The target is a thioredoxin-like fold domain-containing protein from an Oceanospirillaceae bacterium.

Target sequence: MLPISSVWADTFVVFERPQQLHPDRVLVLVAEIENCSFCERVKQDFLLPLSLNKQWSSRFQVARIDLDSPQKLVDFVGQTTSQKAFAASLGADFSPTLMFLNPLSGARVGEDIVGLVTPDFYGFYLQQQIARAHEQLSQ

Starting binder: SEIRRIFEVLERLLHIAHRRGDRRGIRAVFEAMDELFRAFPESEEVAEVMSEFFRKNLSIIKDFFRDQ

Modelled complex:
């Protein structure tokens, strides 16, 4: 009776503050909008399986922001802003966009992945960006 | 390299399809790129050229998927 899909939709947390983040894991920040089927596919087919893979799960963490939401968050310099304003400050203007950020500073440590264009390449490129970003954190 | 030449042809086809409003042509280019990746999944060159393709054509990609 209960829909399984609603459990998957709530699997990844909303970004609210840097203090919620694990300091040794790459932040994969998902910029999304409401009712976005490509966003759900990225989360369900790529991010969730990778987050459950023991080889990868300790290198990254996922959080979401909504490109259109006025919901408040605390940014990486300790200022309260909205999800919408924060996304704009990062230059994110397309749903879905995955950003690869340093969890302490919010600095980019990988190249953004915009949209879901080539599904077979997407998984490879996601892993590549996490690996590169994680290496950069360890430097 | 032959990989770069193939992607240069694909990029030209993308631009032609985009100018014509040919959504099937755009999708066919994306599918061909994914097929090339499947044929050479461990090629660092294919992966790099695909990443470069996405960077160079980001505006066309965004337009195509926003019109869905």
């Amino acid at each position: 009776m209960l829909p399984i899909s609603s459990v998957w939709a709530d699997t990844f947390v909303v970004f609210e503050r840097p203090q919620q983040l694990h300091p040794d894991r790459v932040l994969v920040l998902v910029a999304e909008i409401e009712n976005c089927s490509f966003c759900e596919r990225v989360k369900q087919d790529f991010l969730l399986p990778l987050s459950l893979n023991k080889q990868w799960s300790s290198r990254f963490q996922v959080a979401r922001i909504d490109l259109d939401s006025p919901q408040k968050l605390v940014d990486f310099v300790g200022q309260t802003t909205s999800q919408k304003a924060f996304a704009a400050s990062l230059g994110a203007d397309f749903s879905p966009t995955l950003m690869f950020l340093n969890p302490l500073s919010g600095a980019r440590v990988g190249e953004d992945i915009v949209g879901l264009v080539t599904p077979d390449f997407y998984g490879f490129y996601l892993q590549q960006q996490i690996a590169r970003a994680h290496e950069q954190l360890s430097q | 390299s032959e990989i770069r030449r193939i992607f240069e042809v694909l990029e030209r086809l993308l631009h032609i399809a985009h100018r014509r409003g040919d959504r099937r042509g755009i999708r066919a280019v994306f599918e061909a790129m994914d097929e090339l990746f499947r044929a050479f999944p461990e090629s660092e060159e294919v992966a790099e050229v695909m990443s470069e393709f996405f960077r160079k054509n980001l505006s066309i990609i965004k337009d195509f998927f926003r019109d869905q």

All structures and binding outcomes here are computed predictions, untested by experiment.

## Position 51

Binder S51, in helix 3, rests against target Y125. What does the edit S51→I do?

Result: The variant ranks better and becomes the template, the design on which further edits are made. I51 touches target F121 as well as Y125, so a larger nonpolar side chain probably covers this aromatic patch more fully.

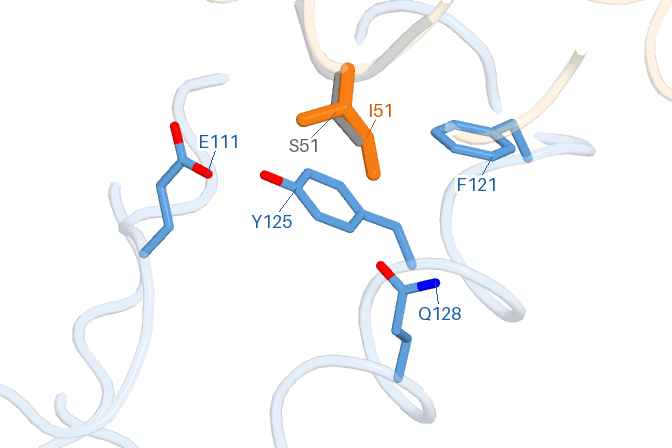
S51→I beside target F121 and Y125, with the old side chain gray, the new one orange and target residues blue. Only one of the repeated predictions is pictured each time, with dashes for its possible hydrogen bonds; the description keeps to bonds found in a majority of the models.

## Positions 61, 62 and 68

Binder I61 touches target V117, K62 forms a salt bridge with target D93 and lies against F94 and V114, and Q68 has no steady partner. How do I61→D, K62→R and Q68→Y fare together?

Result: Predicted binding is greatly reduced, and the template stays. D61 and Y68 make no lasting contact, while R62 shifts to target D112 and the G91 backbone, near the like-charged R108. Keeping a positive charge evidently does not guarantee lysine's contacts.

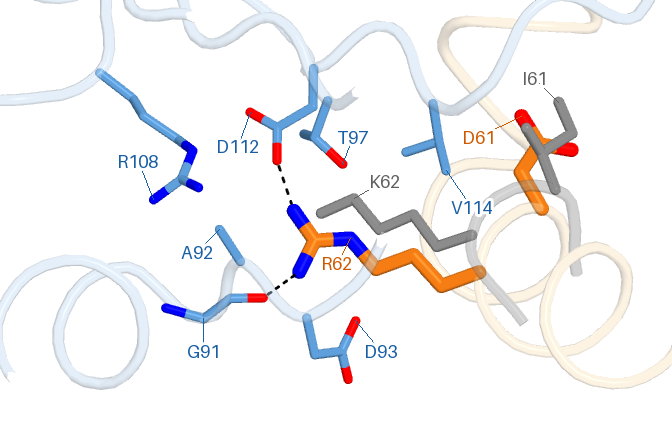
K62→R and I61→D near target G91, D93, R108 and D112, with the old binder laid onto the new pose.

## Positions 50, 54 and 61

Binder M50 and F54 both touch target T118 and F121, while F54 and I61 meet target V117. What follows from M50→W, F54→Y and I61→R?

Result: This variant ranks far worse and is dropped. Y54 and R61 gain hydrogen bonds to the target backbone, but positions 50 and 54 lose target T118. The bulkier side chains may disturb the close nonpolar fit.

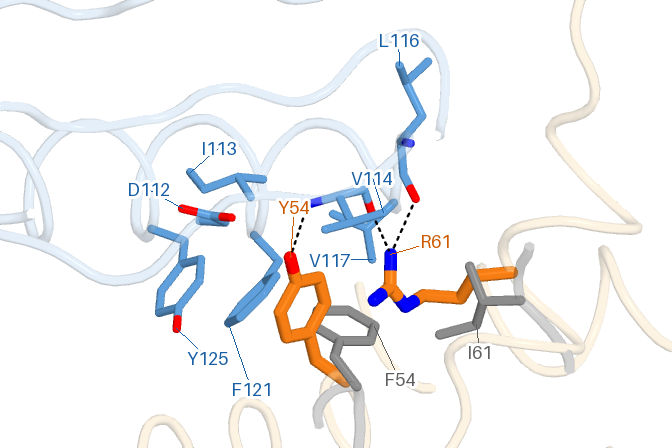
F54→Y and I61→R with target V114, L116, V117, F121 and Y125.

## Position 58

Binder L58 sits against target V114. Does L58→V matter?

Result: Predicted binding is essentially unchanged, so the template keeps leucine. Valine still reaches target V114, which may be all this position needs.

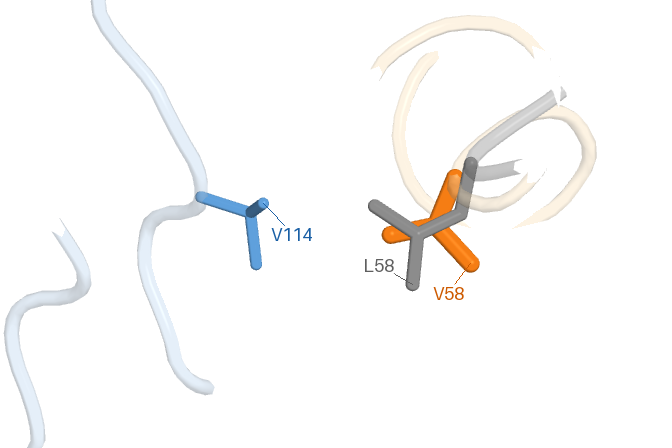
L58→V beside target V114.

## Positions 55, 58 and 62

Binder R55 and K62 form salt bridges with target E111 and D93 respectively, and L58 meets target V114. What about R55→E, L58→F and K62→F?

Result: The variant is far inferior by the score and is discarded. It cannot be placed reliably on the target, so its contacts are unknown. Removing both positive charges and putting an acid near target E111 is a plausible cause.

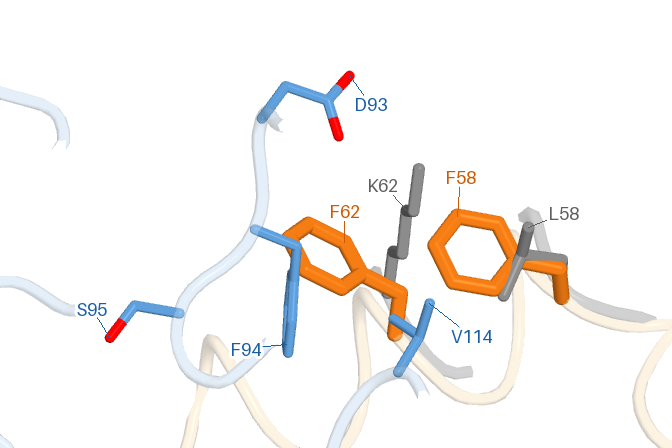
K62→F and L58→F, laid onto the template's pose, with target D93, F94 and V114.

## Positions 51, 55 and 68

Binder I51 covers target F121 and Y125, R55 pairs with target E111, and Q68 lacks a steady contact. Where do I51→Q, R55→F and Q68→N lead?

Result: The variant ranks worse, leaving the template in place. Q51 keeps both aromatic neighbours and hydrogen-bonds to target Q128, but F55 and N68 find no stable partner. The cost may come from polarity at 51 or an unengaged ring at 55.

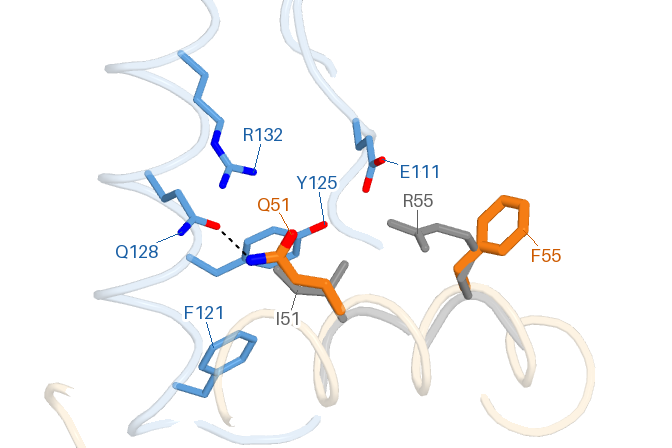
I51→Q and R55→F with target E111, F121, Y125 and Q128.

## Position 37

Binder F37, in helix 2, lies against target D120, F121 and F124. What does adding a hydroxyl through F37→Y do?

Result: It ranks about the same and is not adopted. Y37 touches the same residues, suggesting that the ring does the work.

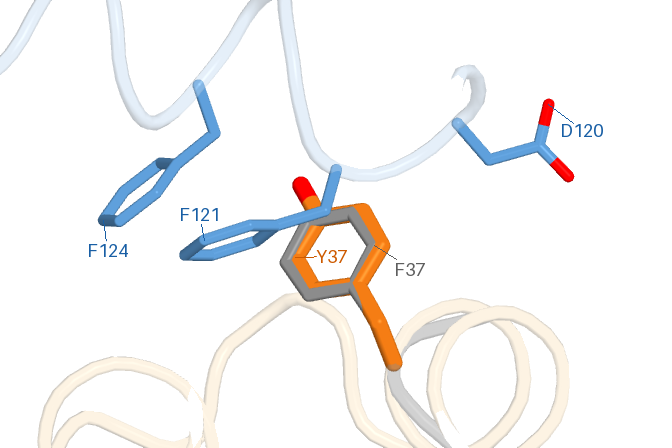
F37→Y with target D120, F121 and F124.

## Positions 30, 62 and 65

Binder F30 touches target V117, K62 pairs with target D93, and F65 meets target F38, F94 and V117. How does the design respond to F30→Q, K62→Y and F65→V?

Result: It is expected to be a much weaker binder, and the template stands. No dependable pose emerges, perhaps because a salt bridge and two large nonpolar side chains go at once.

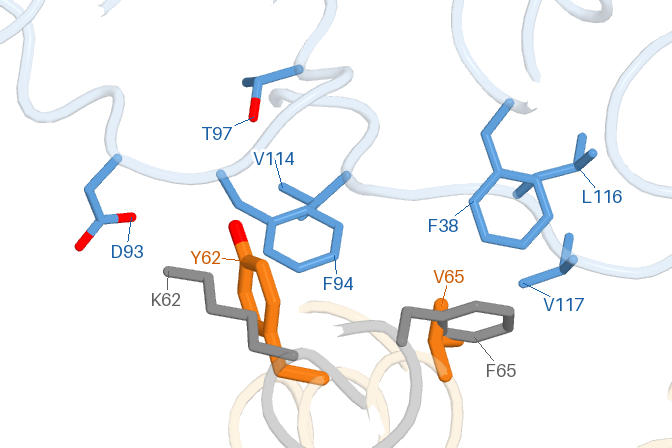
K62→Y and F65→V with target F38, D93, F94 and V117.

## Positions 38, 47 and 65

Binder R38 forms a salt bridge with target D120, A47 touches target F121 and F124, and F65 meets target F38, F94 and V117. What comes of R38→K, A47→Q and F65→M?

Result: Predicted binding is improved, and all three edits enter the template. K38 keeps the salt bridge, Q47 touches only target F124, and M65 adds target G115 and L116 to the old contacts. Flexible methionine may follow this surface more closely, though its contribution is not isolated.

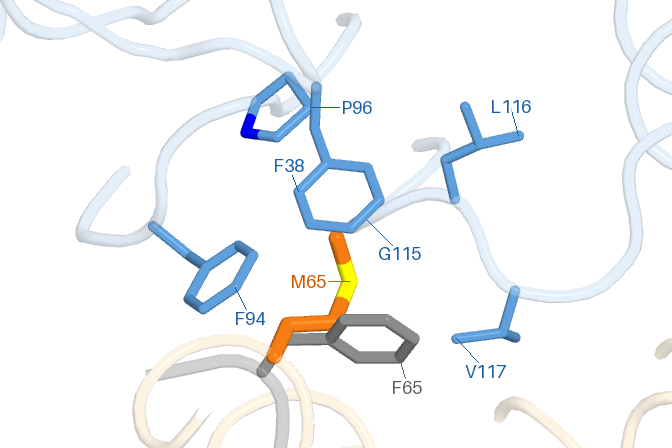
F65→M with target F38, F94, G115, L116 and V117.

## Positions 37, 43 and 55

Binder F37 contacts target D120, F121 and F124, loop residue S43 has no steady partner, and R55 pairs with target E111. How do F37→Y, S43→D and R55→Q compare?

Result: The variant is inferior by the score and is set aside. Y37 keeps its neighbours, D43 stays unengaged, and Q55 touches target E111 without a salt bridge. Binder K38 also loses its bridge to target D120, which may contribute.

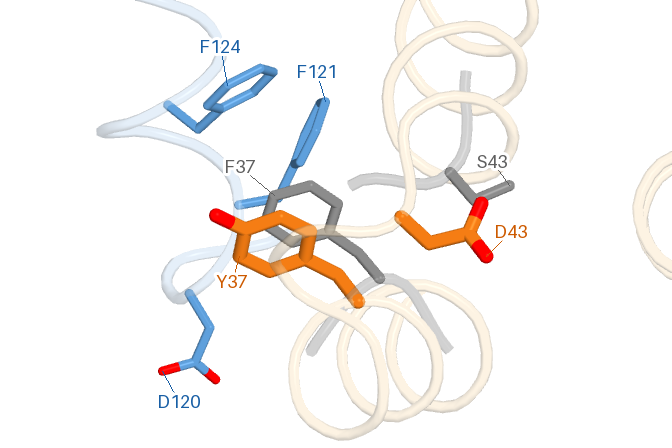
F37→Y and S43→D with target D120, F121 and F124.

## Positions 34, 62 and 66

Binder D34 hydrogen-bonds to the target backbone at D120 and F121, K62 pairs with target D93, and R66 leans on target F94. What happens with D34→S, K62→F and R66→N?

Result: Predicted binding is sharply reduced, so the edits are dropped. The pose is too uncertain to read, possibly because polar anchors on both helices are removed.

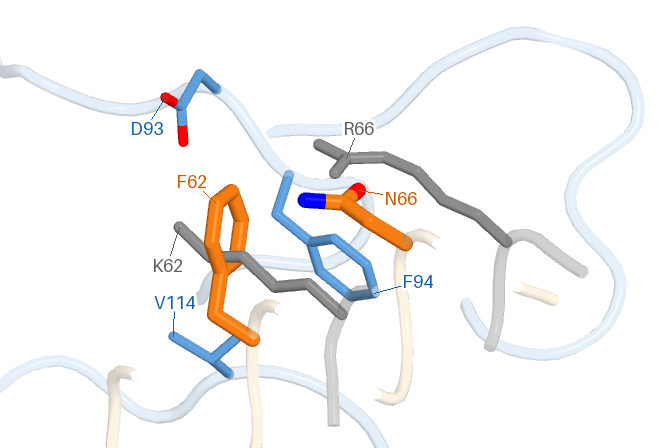
K62→F and R66→N with target D93, F94 and V114.

## Position 58 again

Binder L58 still meets target V114. Does switching to its isomer, L58→I, make a difference?

Result: The two rank about level, and leucine stays. I58 also touches target V114, so this spot seems to accept various branched nonpolar side chains.

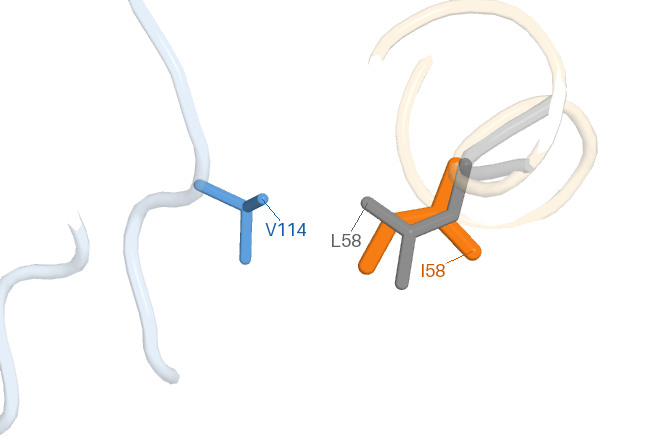
L58→I beside target V114.

## Position 34

Binder D34 touches target T118 and hydrogen-bonds to the D120 and F121 backbone, yet sits near D120's negative charge. What does D34→S do alone?

Result: The variant is expected to be a weaker binder, and aspartate stays. S34 only grazes target T118 and D120, and the hydrogen bonds vanish. Those bonds apparently outweigh the charge repulsion.

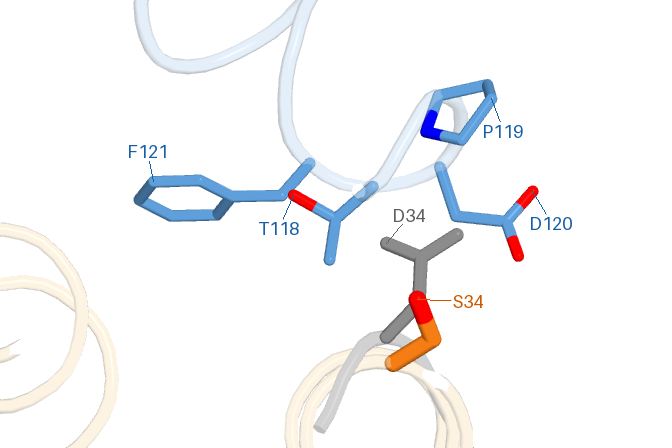
D34→S with target T118, P119, D120 and F121.

## Positions 30, 66 and 68

In this template, binder F30, R66 and Q68 touch target V117, F94 and F38 respectively. What is the effect of F30→N, R66→V and Q68→H?

Result: The variant ranks worse and is not kept. N30 and V66 retain their partners, H68 loses its contact, and binder K38 loses its salt bridge. Smaller side chains may also cover the target's nonpolar surface less well.

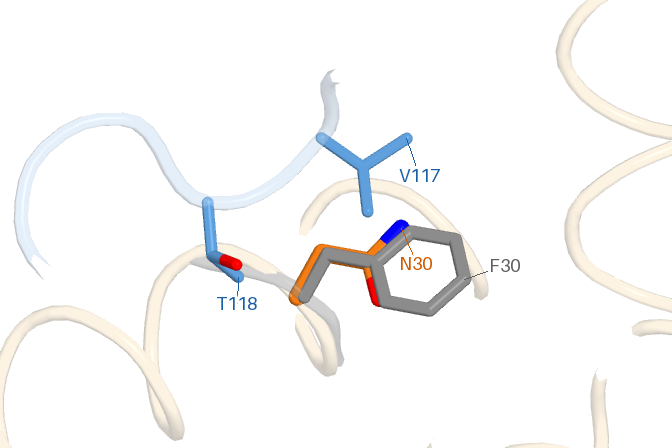
F30→N beside target V117 and T118.

## Positions 54, 55 and 58

Binder F54 contacts target V117, T118 and F121, R55 pairs with target E111, and L58 touches target V114. How do F54→L, R55→Q and L58→V fare?

Result: The variant is superior by the score and becomes the template. L54 lies against target F121 and Y125, Q55 touches target E111 and hydrogen-bonds to Y125, and V58 keeps target V114. Binder F30 and M33 now reach target T118, so a smaller residue at 54 may let helix 2 settle closer, although no edit can be credited alone.

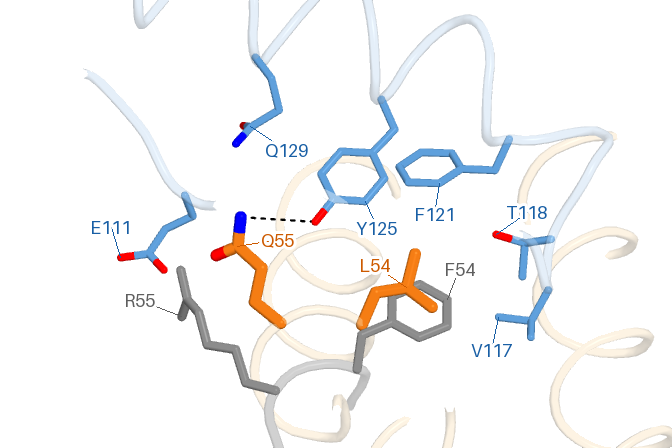
F54→L and R55→Q with target E111, T118, F121 and Y125.

## Positions 37, 50 and 58

Binder F37 meets target D120, F121 and F124, M50 covers target T118 and F121, and V58 touches target V114. What do F37→Y, M50→R and V58→E bring?

Result: The variant ranks far worse, has no trustworthy pose and is dropped. Since F37→Y alone is neutral on an earlier template, the likelier cause is charge at the largely nonpolar contacts of 50 and 58.

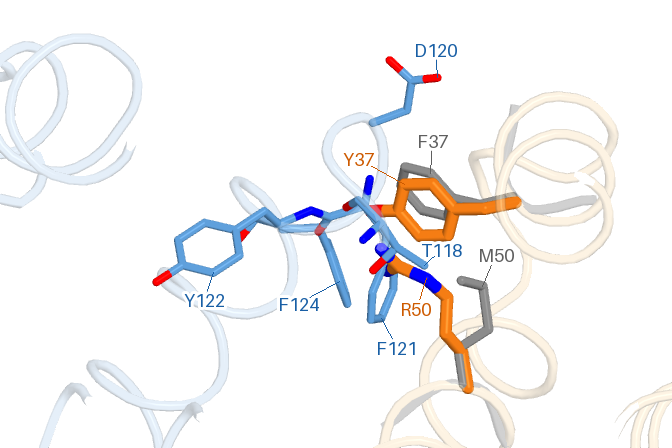
F37→Y and M50→R, laid onto the template's pose, with target T118, D120, F121 and F124.

## What the predictions favor

The best design carries R38→K, A47→Q, S51→I, F54→L, R55→Q, L58→V and F65→M. It ranks far better than the start, with a confidently predicted interface.

Final binder: SEIRRIFEVLERLLHIAHRRGDRRGIRAVFEAMDELFKAFPESEEVQEVMIEFLQKNVSIIKDFMRDQ

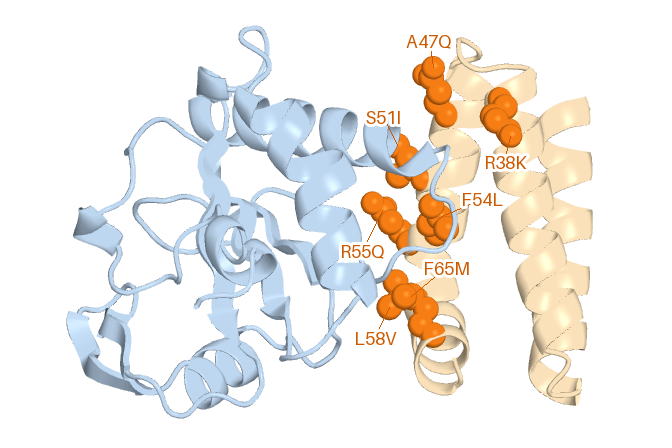
The final complex, with the target pale blue, the binder pale orange and side chains that differ from the start as orange spheres.

The predictions favor nonpolar coverage of two target regions. Around target F121, F124 and Y125, the binder does best with an aromatic ring at 37, methionine at 50, isoleucine at 51 and leucine at 54. Across target F38, F94 and V114 to V117, the favored set is phenylalanine at 30, methionine at 65, and valine, leucine or isoleucine at 58.

Among polar residues, they favor binder D34 for its backbone hydrogen bonds, a positive charge at 38 facing target D120, and K62 facing target D93. Every variant replacing K62 ranks far worse, though each carries other edits too. Position 55 can do without its salt bridge, at least as glutamine alongside L54 and V58.

Serine at 34 is disfavored on its own. Combined edits also argue against charges at 50, 58 and 61, larger rings at 50 and 54, and small polar replacements at 30.